# Fitting a nanobody to a bacterial ABC transporter ATP-binding protein

This site on a bacterial ABC transporter ATP-binding protein mixes aromatic and aliphatic side chains with charged ones. A nanobody must cover the oily surfaces without stranding polar groups. All structures and binding effects here are predicted rather than measured.

Target: MLRFHDATKGAIRLNGIDLRDLSQDDIRGRIAYVPQKAWLFSGTVASNLRFGNEDATEADMLHALEVAQSTFVLDQPQGLDTPVAQGGTNFSGGQRQRLAIARALMKHADLYIFDDSFSALDFKTDAALRHALQDETRDAAVLIIAQRISTILHADQIVVLKDGEIVGLGTHDELMETCEVYRAIAESQMKGGE

Starting nanobody: QVQLVESGGGSVQAGGSLRLSCAASGYTFIDMEMGWFRQAPGKEREGVAALRVDGGNTYYADSVKGRFTVSLDNAKNTVYLQMNSLKPEDTALYYCAAIVFTYKSRDIDLLSLYWGQGTQVTVSA

Predicted complex (target, then binder):
């Protein structure tokens, strides 16, 4: 269960799928989840990516790394065989998160859930990643759980939660006019200029 | 609320075996990924074994490959870690972790990562 009570401000992007219509088997087979704090297994980059899809080809893995802005792996002498220390501690937090996103992409899911997954990334990397994800997930629904408005500004649909209840639903522009909770969050974050 | 309860830990001599269990309760039967982690004193937590429920894909740390086997009993919502040929360096607190999707009527619960409290495994020389 997501801990919306731990987030005093947040928004959920829905990409046209009503989760209540999904069967249990559909959920298991069709959803990829990226938790807020990524965990990588000791081994190699390749072995972590194959946890997402054990039949992955080298081309599949290279593509996932490119989409996830993780080509820094290919600058290493061992490429896909680059060692991963336990918990991914030989990578920065942002690098770990991008590698976890690459692993989720290997599943080729119908629904991707990114649970505050972009907050550890610098500005340019976050923008590049979200742009590349847009193309890669074109035929999938995307749900982004975010605390920062910049992450979901261009979402087709934003769900605003307060105390576990939906208090707003719409685009950014619509919610700025119709939802006081959303407006307060947006003005606080945009006024800070960050 | 989802609770993960580990059991099966204990003390064993090197070369012995133990079977850990992690029972999930308090949720409907939608588990996505389950795994075992361990933490030895003074060390960081490390992943030991994991599996995806829908595809049966498994992961094993190199230090345990061939010795440990992760498996799932869907009927009991229980994941197991069979640990054979135990070594003193396997001594650690072993944690179960699960990614669980919980769906309720009008309040959609999303995927969450849950941790158990851990079970101690001690391997003496």

Numbering is sequential along each chain, with no antibody scheme. Swaps are always in the binder, and each variant is compared with the reference, the best design so far.

## 1. Asp31 to Ile

Q: What's the likely effect of Asp31 to Ile in CDR1?

A: Likely a gain in binding, so the swap is kept. The salt bridge to target Arg28 goes, but the backbone hydrogen bond to it stays, and binder Tyr103 gains contact with target Ile27. The charge pair appears dispensable.

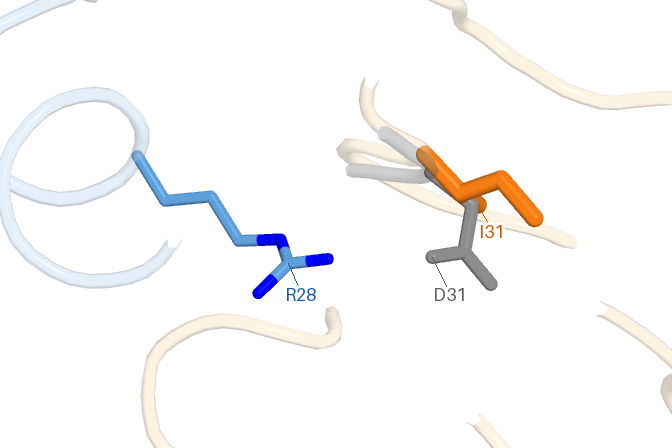
Asp31 to Ile beside target Arg28, with the old side chain gray, the new one orange and the target blue. Throughout, dashed lines are the polar contacts of just the one model drawn; the text follows the consensus of the predictions, so the two can differ.

## 2. Phe101 to Thr, Asp109 to Glu

Q: Is pairing Phe101 to Thr with Asp109 to Glu in CDR3 an upgrade or a downgrade?

A: A large predicted downgrade, with no reliable pose. Phe101 rests against target Leu19, Ile27 and Ile31, while Asp109 has no consistent partner. Losing the ring is the plausible cause, though neither swap is tested alone.

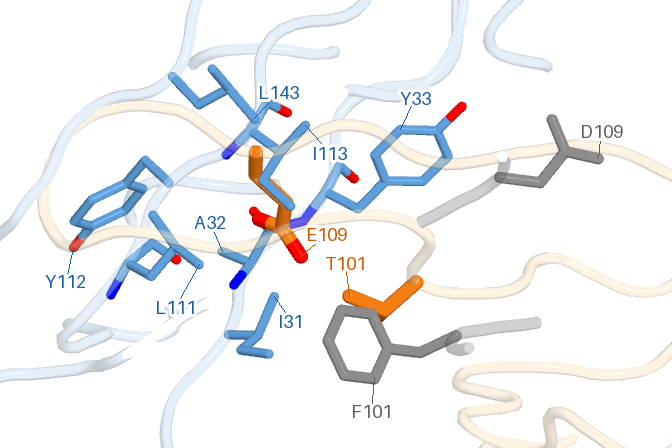
Phe101 to Thr and Asp109 to Glu, overlaid on the reference pose near target Ile31, Tyr33 and Ile113.

## 3. Leu110 to Pro

Q: Is Leu110 to Pro in CDR3 harmful or helpful to the complex?

A: Very helpful in the model, and it carries forward. The leucine has no lasting contact in the reference, whereas proline meets target Leu143 and Ile145 as the pose shifts. Its rigid ring may hold the loop against this hydrophobic strand.

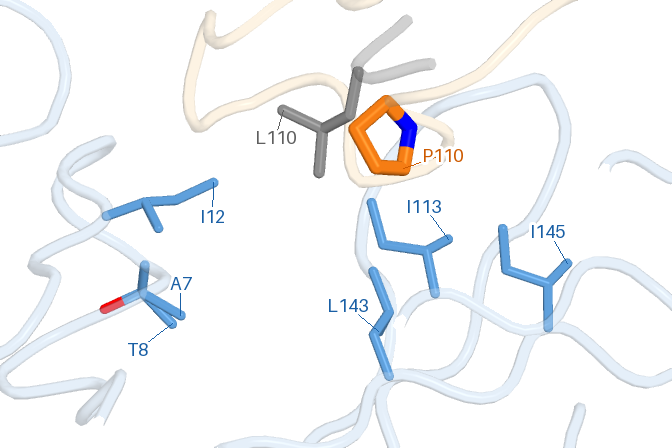
Leu110 to Pro near target Ile113, Leu143 and Ile145.

## 4. Asp109 to Gly

Q: Will Asp109 to Gly let the binder engage the target more strongly?

A: No, far less strongly by prediction, and the reference stands. Although the swap removes a negative charge near target Asp115, no dependable pose emerges. Glycine may leave CDR3 too flexible.

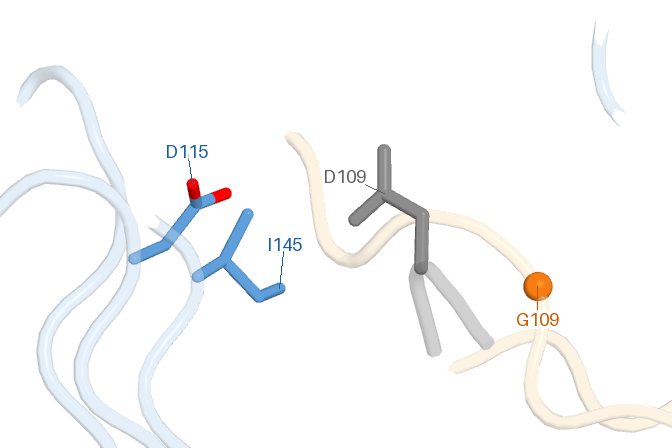
Asp109 to Gly, overlaid on the reference pose near target Asp115 and Ile145.

## 5. Met32 to Leu, Asp107 to Gly

Q: Do Met32 to Leu in CDR1 and Asp107 to Gly in CDR3 make a gain-of-affinity pair?

A: No, predicted affinity falls sharply. Methionine touches target Arg28 and Tyr33, but branched leucine keeps only Arg28. Position 107 has no stable contact either way. Poorer packing or a looser loop could be responsible.

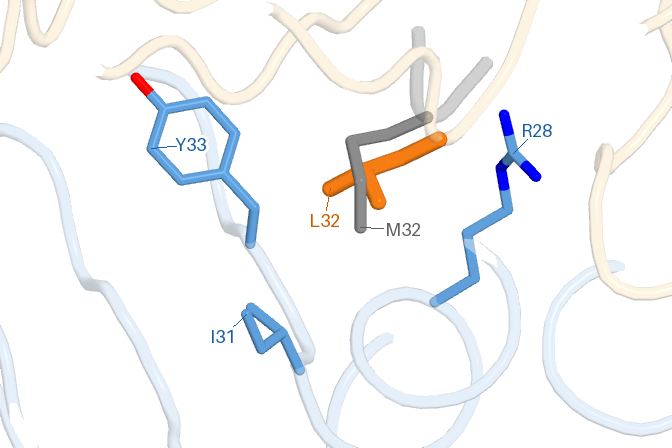
Met32 to Leu beside target Arg28, Ile31 and Tyr33.

## 6. Val53 to Ala, Leu113 to Thr

Q: How do Val53 to Ala in CDR2 and Leu113 to Thr in CDR3 affect binding strength?

A: Computed binding strength increases, and both swaps join the reference. Alanine packs against target Arg28 as valine does. Position 113 goes from grazing target Lys37 to grazing Pro35. These contacts neither explain the gain nor assign it to one swap.

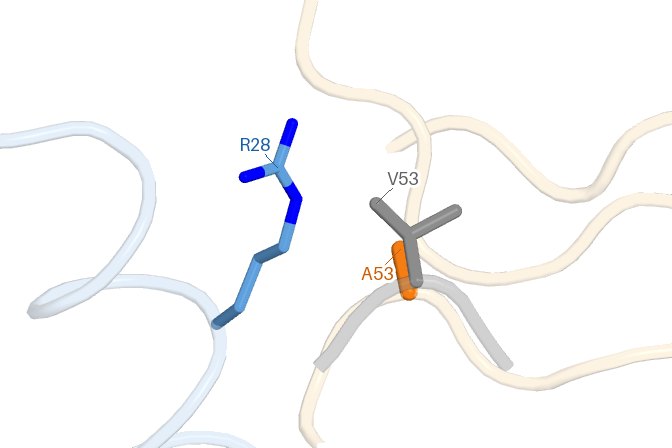
Val53 to Ala beside target Arg28.

## 7. Tyr59 to Val

Q: What's the likely effect of Tyr59 to Val in CDR2?

A: Likely a loss in binding. Valine still touches target Phe41 and Phe51 but lacks tyrosine's hydrogen bonds to Ser42 and Gln86. A new bond from binder Asp62 to Ser42 apparently cannot compensate.

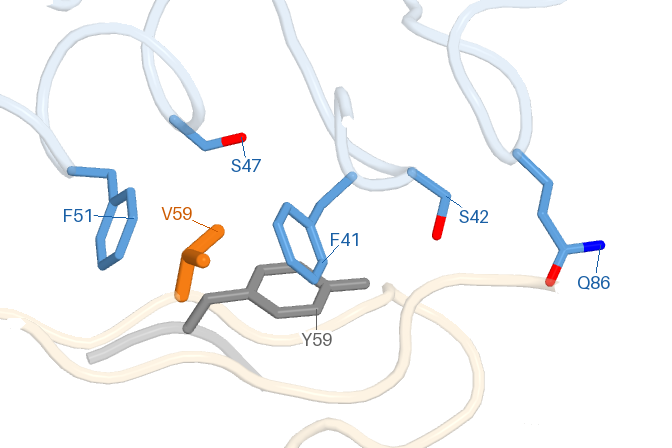
Tyr59 to Val among target Phe41, Ser42, Phe51 and Gln86.

## 8. Glu33 to Val

Q: Is the CDR1 variant Glu33 to Val an upgrade or a downgrade?

A: A steep downgrade in the model. Glutamate hydrogen-bonds to target Tyr33 and lies against Phe51. Valine touches both, plus Trp39, but cannot form that bond. The polar link seems worth more than extra hydrophobic contact.

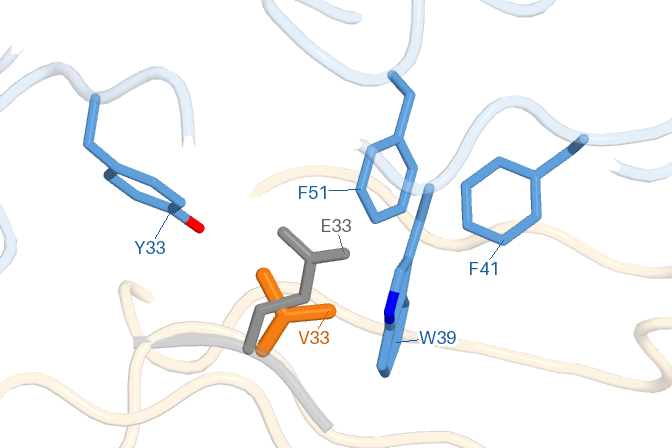
Glu33 to Val among target Tyr33, Trp39, Phe41 and Phe51.

## 9. Ile108 to Leu

Q: Is Ile108 to Leu in CDR3 harmful or helpful?

A: Neither; it is predicted to be roughly neutral and is not kept. Isoleucine touches target Leu161 and Ile166, while leucine finds no regular partner, suggesting that this packing contributes little.

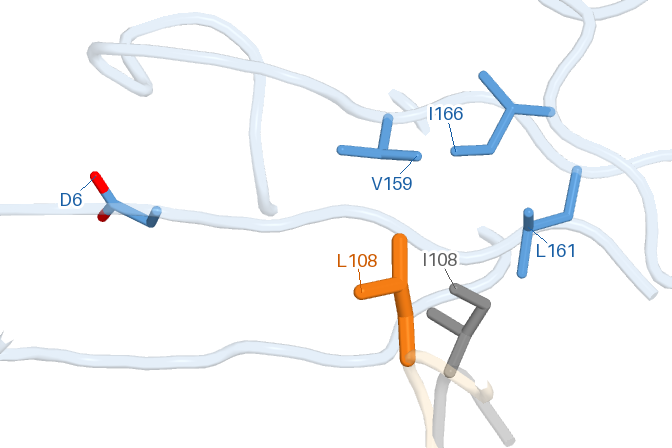
Ile108 to Leu near target Leu161 and Ile166.

## 10. Ile30 to Leu, Asp109 to Arg

Q: Will Ile30 to Leu in CDR1, with Asp109 to Arg, let the binder engage more strongly?

A: No, about as strongly in the model, so neither is adopted. Leucine preserves contact with target Gln24, Ile27 and Arg28. Arginine still touches target Ile145, turns the like-charge pairing with Asp115 into a salt bridge, and hydrogen-bonds to Gln36. Better charge matching brings no net gain in this pair.

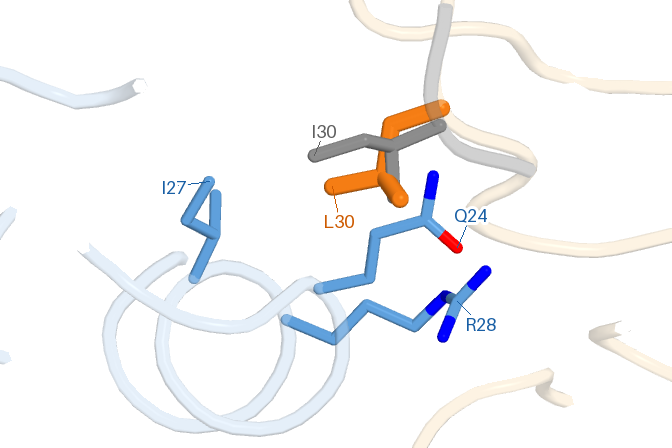
Ile30 to Leu beside target Gln24, Ile27 and Arg28.

## 11. Leu111 to Pro

Q: Is Leu111 to Pro in CDR3 a gain-of-affinity swap?

A: No, it reduces predicted affinity. Proline retains contact with target Tyr33 and Ile113 and adds a backbone hydrogen bond to Tyr33, but loses Pro35. Binder Glu33 also loses its contacts with target Tyr33 and Phe51, which may explain the cost.

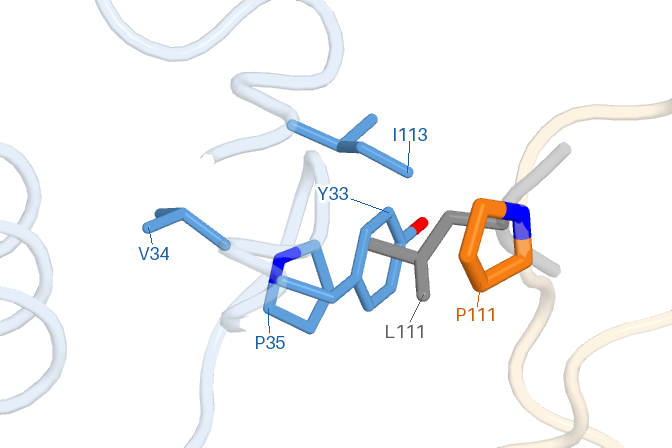
Leu111 to Pro near target Tyr33, Pro35 and Ile113.

## 12. Tyr59 to Val, Ser105 to Asp

Q: What impact does Tyr59 to Val, combined with Ser105 to Asp in CDR3, have on binding strength?

A: Modelled binding strength decreases. Position 59 again loses its hydrogen bonds to target Ser42 and Gln86, aspartate gives up serine's contact with target Ala7, and the pose moves. Since the valine swap is unfavorable alone, aspartate need not be to blame.

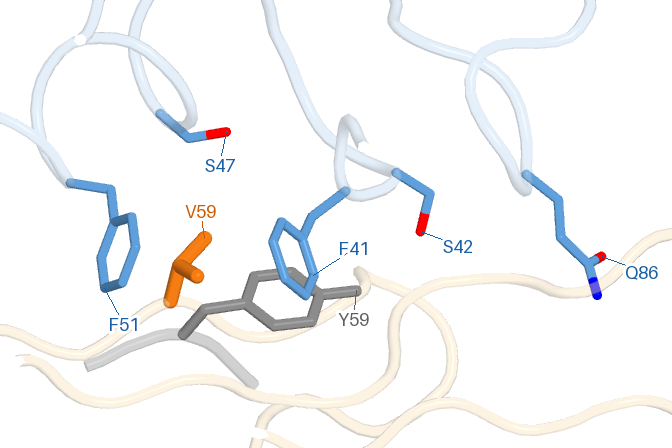
Tyr59 to Val near target Phe41, Ser42, Phe51 and Gln86.

## 13. Leu51 to Trp

Q: What's the likely effect of Leu51 to Trp in CDR2?

A: Likely a large loss in binding. Either side chain only brushes target Phe51, yet the pose shifts and CDR3 loses contact with target Leu161 and Ile145. The bulky indole may disturb the nanobody's own packing.

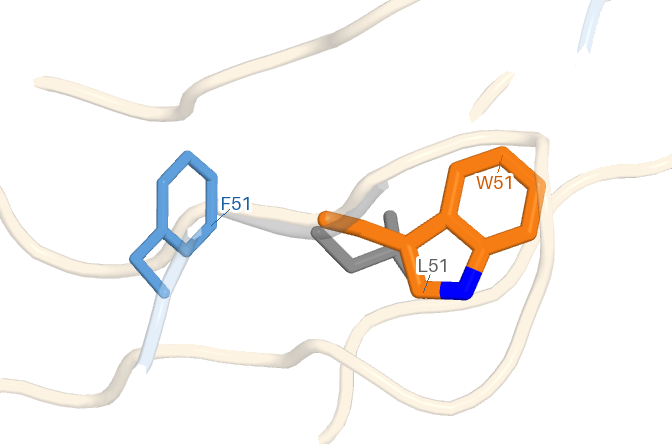
Leu51 to Trp near target Phe51.

## 14. Lys104 to Arg

Q: Is the CDR3 variant Lys104 to Arg an upgrade or a downgrade?

A: Neither; a predicted sideways move that leaves the reference unchanged. Lysine skims target Ala7, and arginine makes no persistent contact, as expected for a peripheral position that keeps its charge.

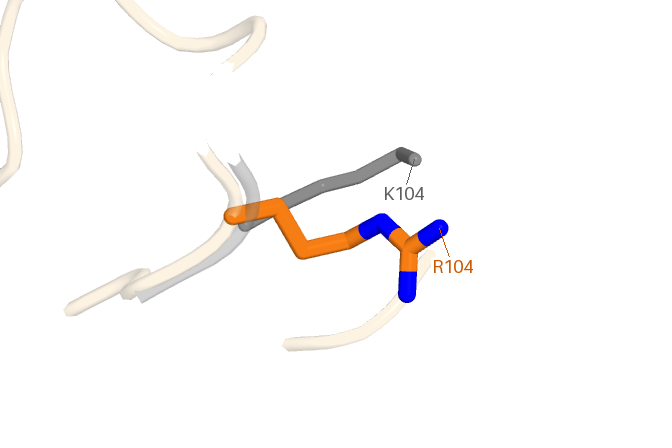
Lys104 to Arg, with no target residue close enough to draw.

## 15. Ala50 to Leu, Asp54 to Trp

Q: Are Ala50 to Leu and Asp54 to Trp, together in CDR2, harmful or helpful?

A: Very harmful by prediction, leaving no credible pose. Ala50 fits against target Phe41 and Phe51, while Asp54 touches target Arg28 and forms a salt bridge with Lys107. Crowding, the lost charge or both could be responsible.

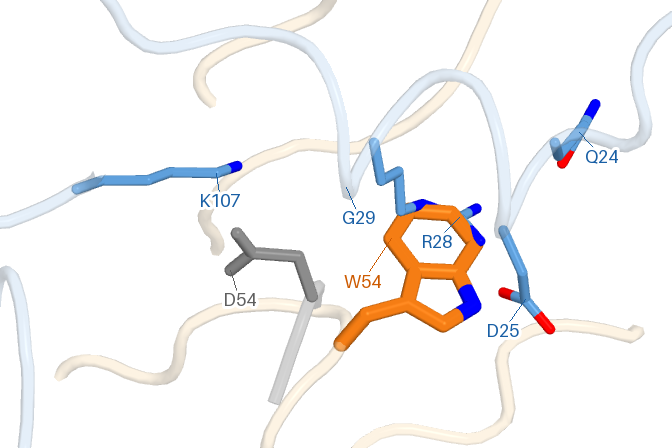
Asp54 to Trp, overlaid on the reference pose near target Arg28, Gly29 and Lys107.

## The resulting design

The best design comes from variant 6 and carries Asp31 to Ile, Val53 to Ala, Leu110 to Pro and Leu113 to Thr. It is predicted to bind far better than the start, with a confidently modelled interface.

Final nanobody: QVQLVESGGGSVQAGGSLRLSCAASGYTFIIMEMGWFRQAPGKEREGVAALRADGGNTYYADSVKGRFTVSLDNAKNTVYLQMNSLKPEDTALYYCAAIVFTYKSRDIDPLSTYWGQGTQVTVSA

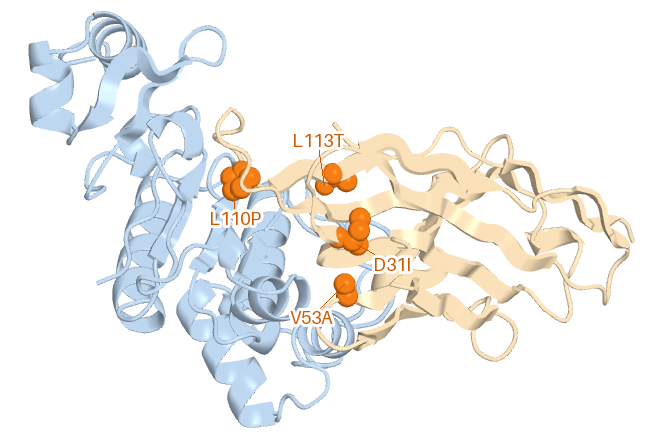
The final complex, target pale blue and binder pale orange, with side chains changed from the start as orange spheres.

## What this target wants

The predictions favor hydrophobic CDR3 packing: binder Pro110 against target Leu143, Leu111 against target Tyr33, Pro35 and Ile113, and probably Phe101 against target Leu19, Ile27 and Ile31. Around the target's aromatic residues, they favor hydrogen-bonding side chains, with binder Glu33 reaching target Tyr33 and binder Tyr59 reaching target Ser42 and Gln86. At binder position 31, isoleucine is preferred to aspartate.

Paired swaps give weaker support for keeping binder Met32, Ala50 and Asp54, and for Ala53 with Thr113. Binder positions 104 and 108 tolerate conservative changes. The predictions disfavor valine at 33 or 59, tryptophan at 51, glycine at 109 and proline at 111.